A minibinder against a PAS domain-containing protein from Micromonosporaceae

Target, a PAS domain-containing protein: MTHIELSLSPLEPIAVDPLHSWSVPVSSAEESCLVIDASGVIVAASTAWIRLLSVERPSELAGHHVRDVLCLIDFTAAGNELGEAEREQIPPLLALTSKRPARGLLRVRGAQGAPSRTLDAVSTPLWQSGQVVGSLSFFAAV
Starting minibinder, 85 residues: NREEKEKEIDEILAAAASLPPDDEAFHRLIKEFREDIISRMESEDEDSEDIITKVLSELLRLLREILERLWRRPPFPPFNPPPRQ

The two are predicted to dock like this:
Amino acid sequence: MTHIELSLSPLEPIAVDPLHSWSVPVSSAEESCLVIDASGVIVAASTAWIRLLSVERPSELAGHHVRDVLCLIDFTAAGNELGEAEREQIPPLLALTSKRPARGLLRVRGAQGAPSRTLDAVSTPLWQSGQVVGSLSFFAAV
Amino acid sequence: NREEKEKEIDEILAAAASLPPDDEAFHRLIKEFREDIISRMESEDEDSEDIITKVLSELLRLLREILERLWRRPPFPPFNPPPRQ
Repeated sequence: MTHIELSLSPLEPIAVDPLHSWSVPVSSAEESCLVIDASGVIVAASTAWIRLLSVERPSELAGHHVRDVLCLIDFTAAGNELGEAEREQIPPLLALTSKRPARGLLRVRGAQGAPSRTLDAVSTPLWQSGQVVGSLSFFAAV
Repeated sequence: NREEKEKEIDEILAAAASLPPDDEAFHRLIKEFREDIISRMESEDEDSEDIITKVLSELLRLLREILERLWRRPPFPPFNPPPRQ
């Protein structure tokens, strides 16, 4: 425990803001990762995430709700847009409401002419003072 | 400058330590990460930003691996999900 105070003992809250804290490593990460706040608004995304999702205007990504950035479609051949209720069930958002890690597949429409993609997302809630304040997610192409 | 970077590291590791699941293997990895960061910073005079960036990227990768191990991928995508669950 004492070494963990120097090294990692239950790091006492230093008024830590996990959204800010995770934004730093996410910005330089090799992993396709995303941080959203409790409202589902994007706080930070890695370059790999931006490339994976083919985001057109990455400099304007922060401040937008993740469901508005992802063109979510269902898994039918027609690829119909997900309804509002289904969009709330994607892992980054499900982790917020369930307050537990969440994992699932989601499908996004590609840009003009590009094929749709199936993504595997795993997400975990971010806590501050006993409350979920956001989530951290990792995405991968299937 | 060094104090600022150590504070940043500690804030990130505190955020990591508060993540579920409560897993001894995960906490051990966090402890090893801090020891590794401190050791690298002590062995060099400058360039600690590169060291911190690389080690934090490794932490993100290992966190992903732990999450994927504990929260298995669904065996296949939903065929035609209902409008509501």

The binding effects described here are predictions from computation, as are the structures; none has been measured at the bench. At the modelled site, the target offers a largely nonpolar surface centred on its Trp22, Pro25 and Phe138, with Pro101, Val122 and Leu105 further along. Charged residues lie around it: Glu31, Arg103 and Asp120. The binder meets this surface with helix 1, helix 3 and the loop after helix 3. In the starting design, binder Leu60 and Leu63 cover target Trp22 and Phe138, binder Arg64 pairs with target Glu31, and binder Arg73 pairs with target Asp120 while sitting close to the like-charged Arg103.

The first mutant, Ala14→Pro + Leu19→Asn + Phe76→Ser, is predicted to be damaging, so the starting design remains the parent. In the parent, Ala14 on helix 1 rests against target Leu11, Leu19 lightly meets target Trp22, Thr124, Pro125 and Leu126, and loop residue Phe76 grazes target Leu105. The mutant's pose is too uncertain to compare contacts. Polar Asn in a mostly nonpolar area may contribute, but the three changes cannot be separated.

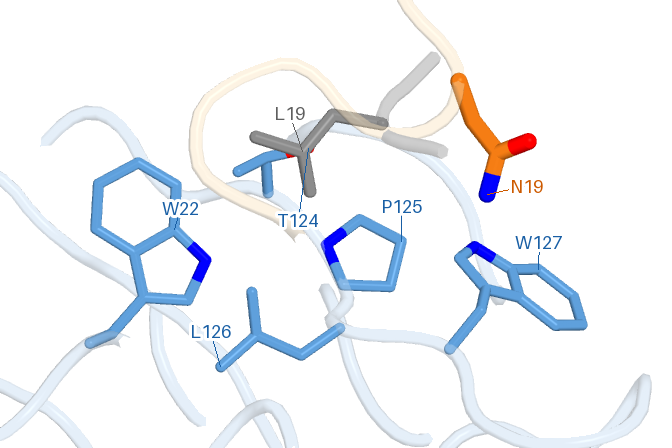
Leu19→Asn, with the old side chain in gray, the new one in orange and target Trp22, Thr124, Pro125, Leu126 and Trp127 in blue. Dashes in these pictures mark polar contacts in a single prediction; the text follows the consensus of the predictions, so the two can differ.

The mutant Ser57→Asn + Gln85→Asn ranks better in the prediction and becomes the parent. Ser57, on helix 3, only grazes target Ser28, Ala29 and Glu30. Asn57 packs against Ala29 and Glu30, and its side chain hydrogen-bonds to the backbone of Glu30. A longer polar side chain probably reaches this spot better. Residue 85 contacts nothing before or after.

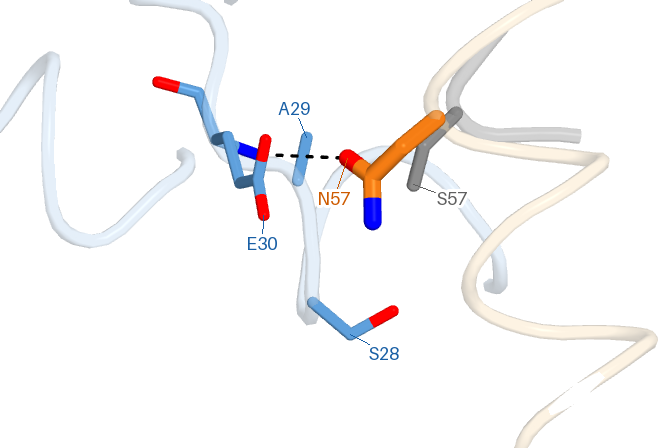
Ser57→Asn beside target Ser28, Ala29 and Glu30.

Next comes Leu56→Trp + Arg84→Ala, and the modelled interface improves; both changes are carried forward. On helix 3, Leu56 packs against target Pro25, whereas Trp56 covers both Trp22 and Pro25, as might be expected of a larger, aromatic side chain. Residue 84 has no steady contact either way. The pose also shifts: binder Ser18 gains a hydrogen bond to target Trp22, while Ile12, Ala16 and Leu63 each lose a contact.

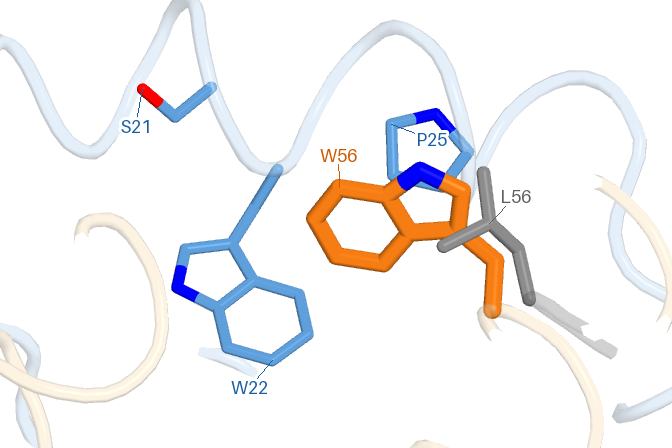
Leu56→Trp beside target Ser21, Trp22 and Pro25.

The mutant Leu60→Arg + Pro81→Tyr is predicted to weaken binding severely, and the parent stays. Leu60, on helix 3, packs on target Trp22 and Phe138; Arg60 merely grazes Ser28. In the loop, Tyr81 gains contact with target Phe75. As the pose shifts, Trp56 leaves target Trp22 and Asn57 loses its hold on Glu30. A likely reason is that a charged side chain suits the nonpolar centre poorly.

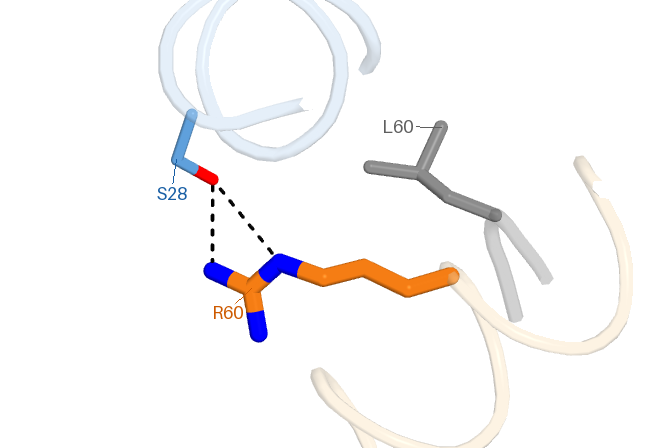
Leu60→Arg near target Ser28, with the old binder laid onto the new pose.

With Ser18→Tyr + Pro78→Val, the mutant ranks worse in the prediction and is dropped. Ser18, on helix 1, packs on target Pro18 and Leu126, hydrogen-bonds to Trp22 and makes a backbone-to-backbone bond with Trp127. Tyr18 keeps only a light touch on Trp127, perhaps because it is too bulky here. Loop residue Val78 gains several contacts, including target Ile90 and Pro91, yet these do not rescue the mutant.

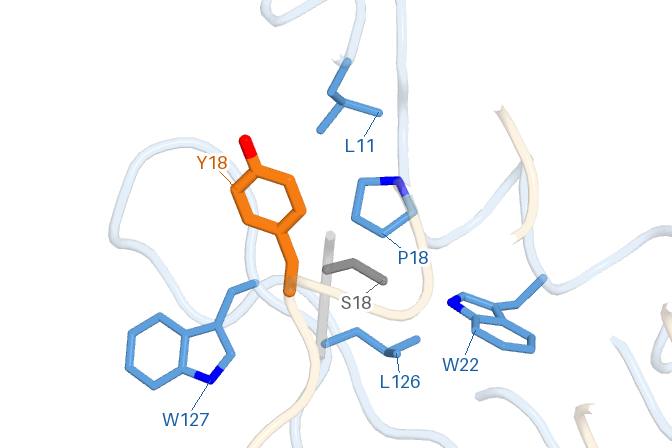
Ser18→Tyr near target Leu11, Pro18, Trp22, Leu126 and Trp127.

The mutant Leu59→Ser + Pro74→Arg is predicted to be harmful, leaving the parent unchanged. Leu59, on helix 3, packs on target Trp22, and loop residue Pro74 packs on target Arg103 and Gly104. Neither replacement makes a steady contact. Placing Arg74 near target Arg103 brings like charges together, which may add to the loss, but the pair does not show which change matters more.

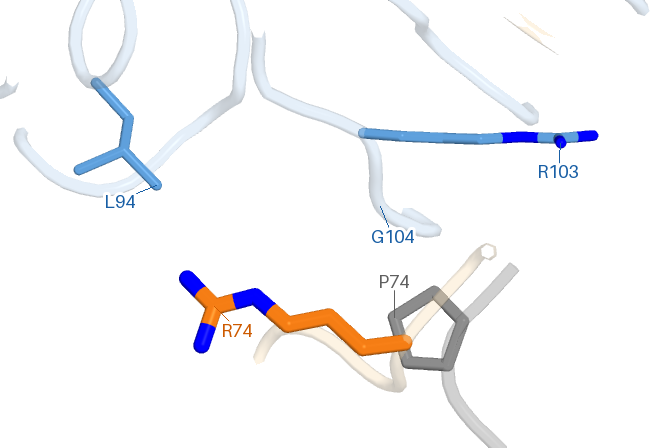
Pro74→Arg near target Leu94, Arg103 and Gly104.

Leu19→Arg + Glu68→Ser gives a mutant predicted to be highly damaging; the parent is kept. Leu19, near the end of helix 1, packs on target Trp22, while Arg19 barely reaches Trp127. On helix 3, Ser68 keeps the backbone hydrogen bond to target Arg103 but loses Glu68's packing there. Binder Ala15 also loses Trp22 as the pose shifts. Charge at position 19 may be poorly suited to its mostly nonpolar surroundings.

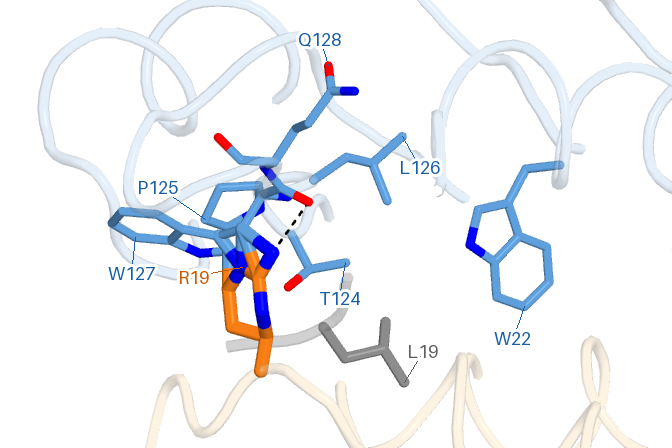
Leu19→Arg near target Trp22, Thr124, Pro125, Leu126, Trp127 and Gln128.

The mutant Ala15→Leu + Thr53→Glu is predicted to be advantageous and becomes the new parent. Ala15, on helix 1, packs on target Trp22 and makes a backbone hydrogen bond to it. Leu15 gives up that bond but packs on both Ser21 and Trp22, consistent with a larger nonpolar side chain covering more surface. Residue 53 touches nothing in either design. Elsewhere, binder Pro20 gains target Thr124 and Trp127, while Ser18 loses several contacts.

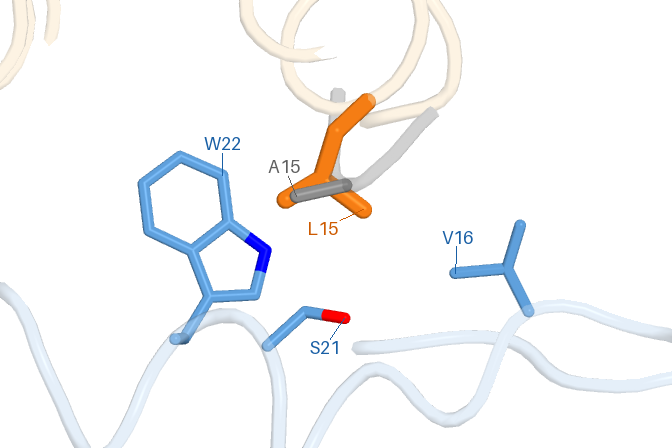
Ala15→Leu beside target Val16, Ser21 and Trp22.

For Trp56→Gln + Glu68→Val, the modelled interface deteriorates, and neither change is kept. Trp56 packs on target Trp22 and Pro25; Gln56 keeps only Pro25. Val68 retains both the backbone hydrogen bond and the packing at target Arg103. Losing the aromatic surface at 56 is a plausible cause, although Val68 also removes a negative charge near Arg103. The pose shifts too, and Trp71 loses its side-chain hydrogen bond to the backbone of target Pro101.

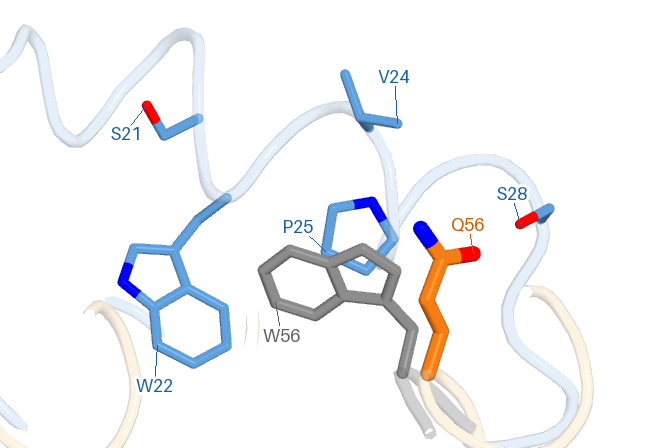
Trp56→Gln near target Ser21, Trp22, Val24, Pro25 and Ser28.

The mutant Leu15→Gln + Arg64→Leu + Pro77→Ile ranks far worse in the prediction, so the parent stands. Gln15 gains a hydrogen bond to target Ser21 but no longer packs on Trp22. On helix 3, Leu64 still covers target Phe138 but cannot form Arg64's salt bridge with Glu31, a likely cost. Loop residue Ile77 loses target Phe75 and Leu105. Asn57 also loses Glu30, and the three changes cannot be ranked against one another.

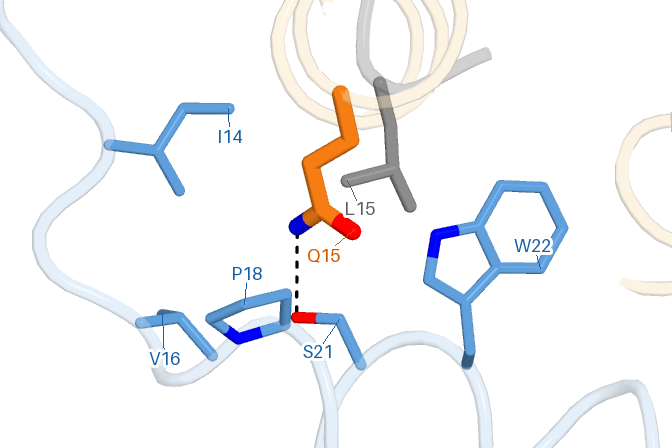
Leu15→Gln near target Ile14, Val16, Pro18, Ser21 and Trp22.

Pro21→Tyr + Leu60→Met + Leu63→Glu makes a mutant predicted to be severely harmful, and the parent is retained. Loop residue Tyr21 gains a hydrogen bond to target Thr124. Met60 keeps Trp22 and Phe138 and adds Pro25 and Ala29, and Glu63 still packs on Trp22 and Phe138. Trp56, however, loses Trp22. These contacts do not fully explain so large a loss; a negative charge at 63 against nonpolar residues may contribute.

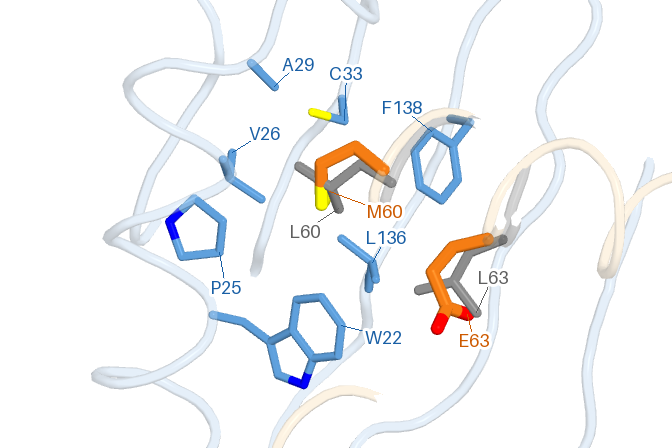
Leu60→Met and Leu63→Glu near target Trp22, Pro25, Val26, Ala29, Cys33, Leu136 and Phe138.

The mutant Leu15→Gln + Leu19→Ala + Arg64→Tyr is predicted to weaken binding greatly; the parent is unchanged. In the parent, Leu15 packs on target Ser21 and Trp22, Leu19 on Trp22 and Thr124, and Arg64 on Phe138 while pairing with Glu31. The mutant's pose is not reliable enough to show what replaces these contacts. Tyr64 lacks the positive charge needed to pair with Glu31, one possible factor among three.

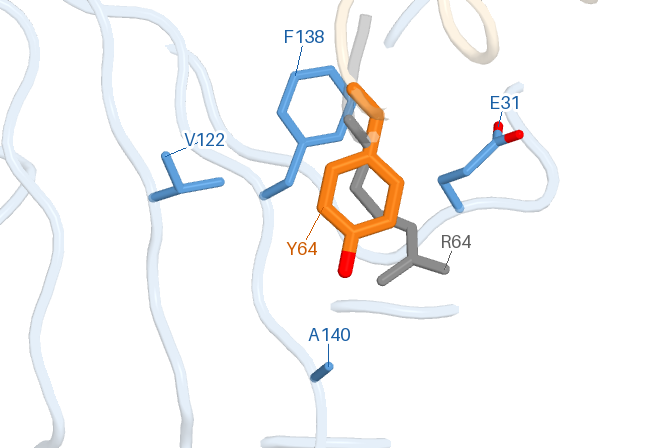
Arg64→Tyr near target Glu31, Val122, Phe138 and Ala140.

With Trp71→Leu + Phe76→Leu, the mutant is predicted to strengthen binding and replaces the parent. Trp71, just after helix 3, packs on target Pro101, with a side-chain hydrogen bond to that residue's backbone. Leu71 gives up this bond but packs on Pro101, Ala102 and Arg103, and the backbone hydrogen bond to Arg103 survives. The smaller nonpolar side chain may simply fit better. Residue 76 makes no steady contact before or after.

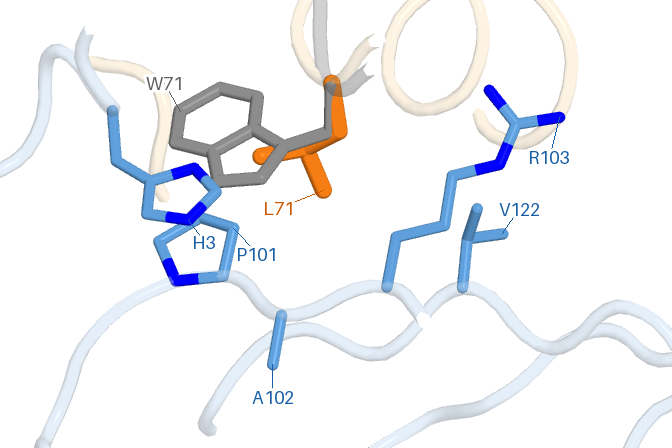
Trp71→Leu near target His3, Pro101, Ala102, Arg103 and Val122.

The mutant Asp23→Phe + Glu68→Phe is predicted to be very damaging, so the parent remains. Loop residue Phe23 gains target Pro101. Phe68 keeps the backbone hydrogen bond to Arg103 and packs on Arg103, Asp120 and Val122, so local contact alone does not explain the result. Removing Glu68's negative charge beside Arg103 may count against it. The pose shifts as well, and Arg64 loses its side-chain hydrogen bond to the backbone of target Phe139.

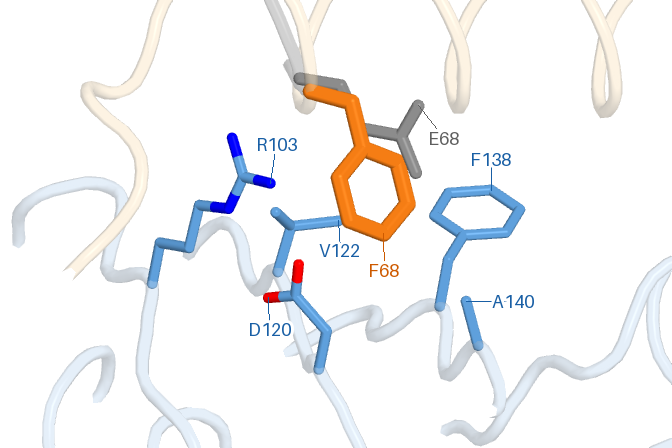
Glu68→Phe near target Arg103, Asp120, Val122, Phe138 and Ala140.

Pro77→Thr + Phe79→Asp is predicted to be tolerated, with a ranking about level with the parent, which is kept. Pro77 packs on target Phe75 and Phe79 grazes Phe75 and Arg107; both replacements lose these loop contacts. Binder Pro82 gains target Leu105, while Arg61 loses its salt bridge with Glu31. The small net effect suggests that this stretch of loop contributes little.

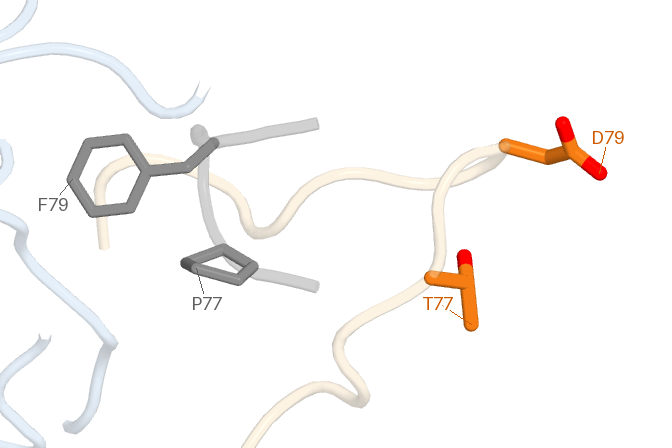
Pro77→Thr and Phe79→Asp, with the old binder laid onto the new pose and no target residue close enough to be drawn.

The mutant Ala17→Met + Pro20→Phe + Pro83→Tyr ranks better in the prediction, and all three changes are carried forward. Ala17, on helix 1, has no steady contact, but Met17 packs on target Leu11 and Pro13, as its longer nonpolar side chain would allow. Phe20 keeps Pro101 but loses Pro125, Trp127 and the backbone hydrogen bond to Thr124. Residue 83 touches nothing either way. The gain at 17 is the clearest, though the changes were not separated.

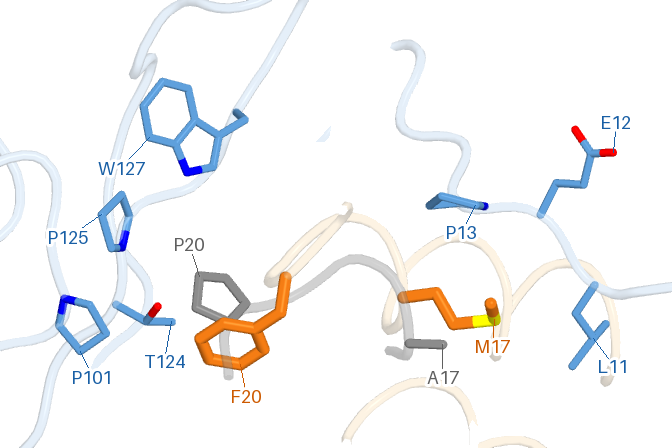
Ala17→Met and Pro20→Phe near target Leu11, Glu12, Pro13, Pro101, Thr124, Pro125 and Trp127.

Arg72→Glu + Pro77→Thr yields a mutant predicted to be harmless but no better, and the parent is kept. Glu72, like Arg72, only grazes target Arg103, so reversing its charge may matter little. Thr77 again loses target Phe75. Nearby, Arg73 shifts its packing from Arg103 to Asp120.

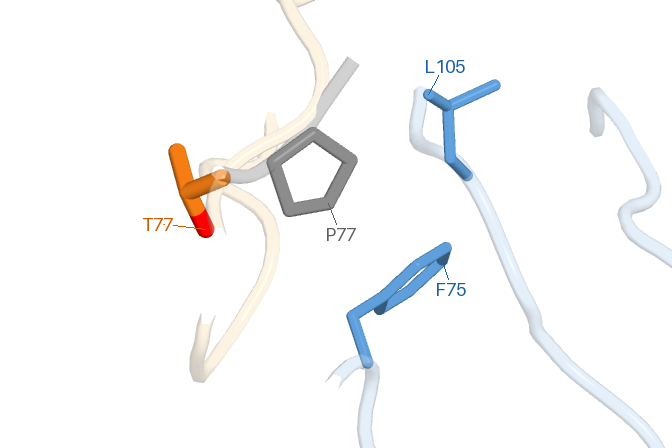
Pro77→Thr near target Phe75 and Leu105.

The parent at this point is the best design overall, predicted to rank far better than the starting one. It carries Ala15→Leu + Ala17→Met + Pro20→Phe + Thr53→Glu + Leu56→Trp + Ser57→Asn + Trp71→Leu + Phe76→Leu + Pro83→Tyr + Arg84→Ala + Gln85→Asn.

Best design: NREEKEKEIDEILALAMSLFPDDEAFHRLIKEFREDIISRMESEDEDSEDIIEKVWNELLRLLREILERLLRRPPLPPFNPPYAN

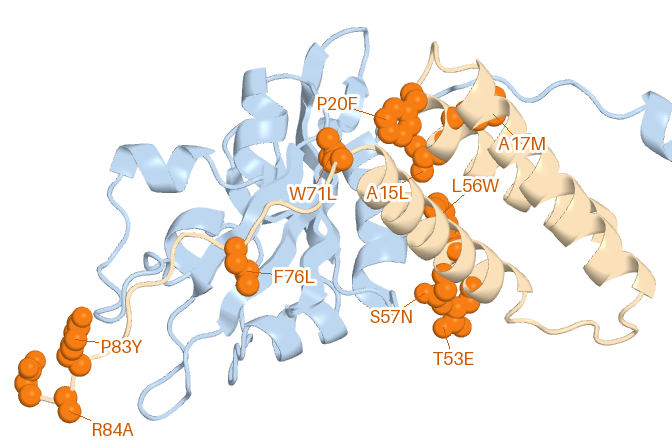
The whole complex, with the target in pale blue, the binder in pale orange and the side chains that differ from the start as orange spheres.

For this target, the predictions favor a continuous nonpolar face on helices 1 and 3. Around target Trp22, Pro25 and Phe138, they favor Leu at binder positions 15, 19, 60 and 63, and Trp at 56. Polar or charged replacements at these positions all fall in mutants that rank worse, though always alongside other changes. Even nonpolar substitutes, Ala at 19 and Met at 60, appear only in losing combinations, so their own effects remain open.

The polar edge calls for specific partners. Asn57 suits the backbone of target Glu30, and Arg64 is worth keeping opposite Glu31, since both uncharged replacements occur in much poorer mutants. Glu68 is also best kept near Arg103: Ser, Val and Phe all appear in losing pairs, even where contacts persist. Arg73 pairs with Asp120 but was never varied.

At the margins, Leu71 is favored along Pro101 to Arg103, and Met17 probably helps at Leu11 and Pro13. Position 77 tolerates Thr in both pairs tried. The predictions advise against placing charge in the nonpolar centre, bulk at position 18, or added positive charge at 74 near Arg103. They also warn against judging a change by its local contacts alone, because several mutants gain contacts and still rank worse.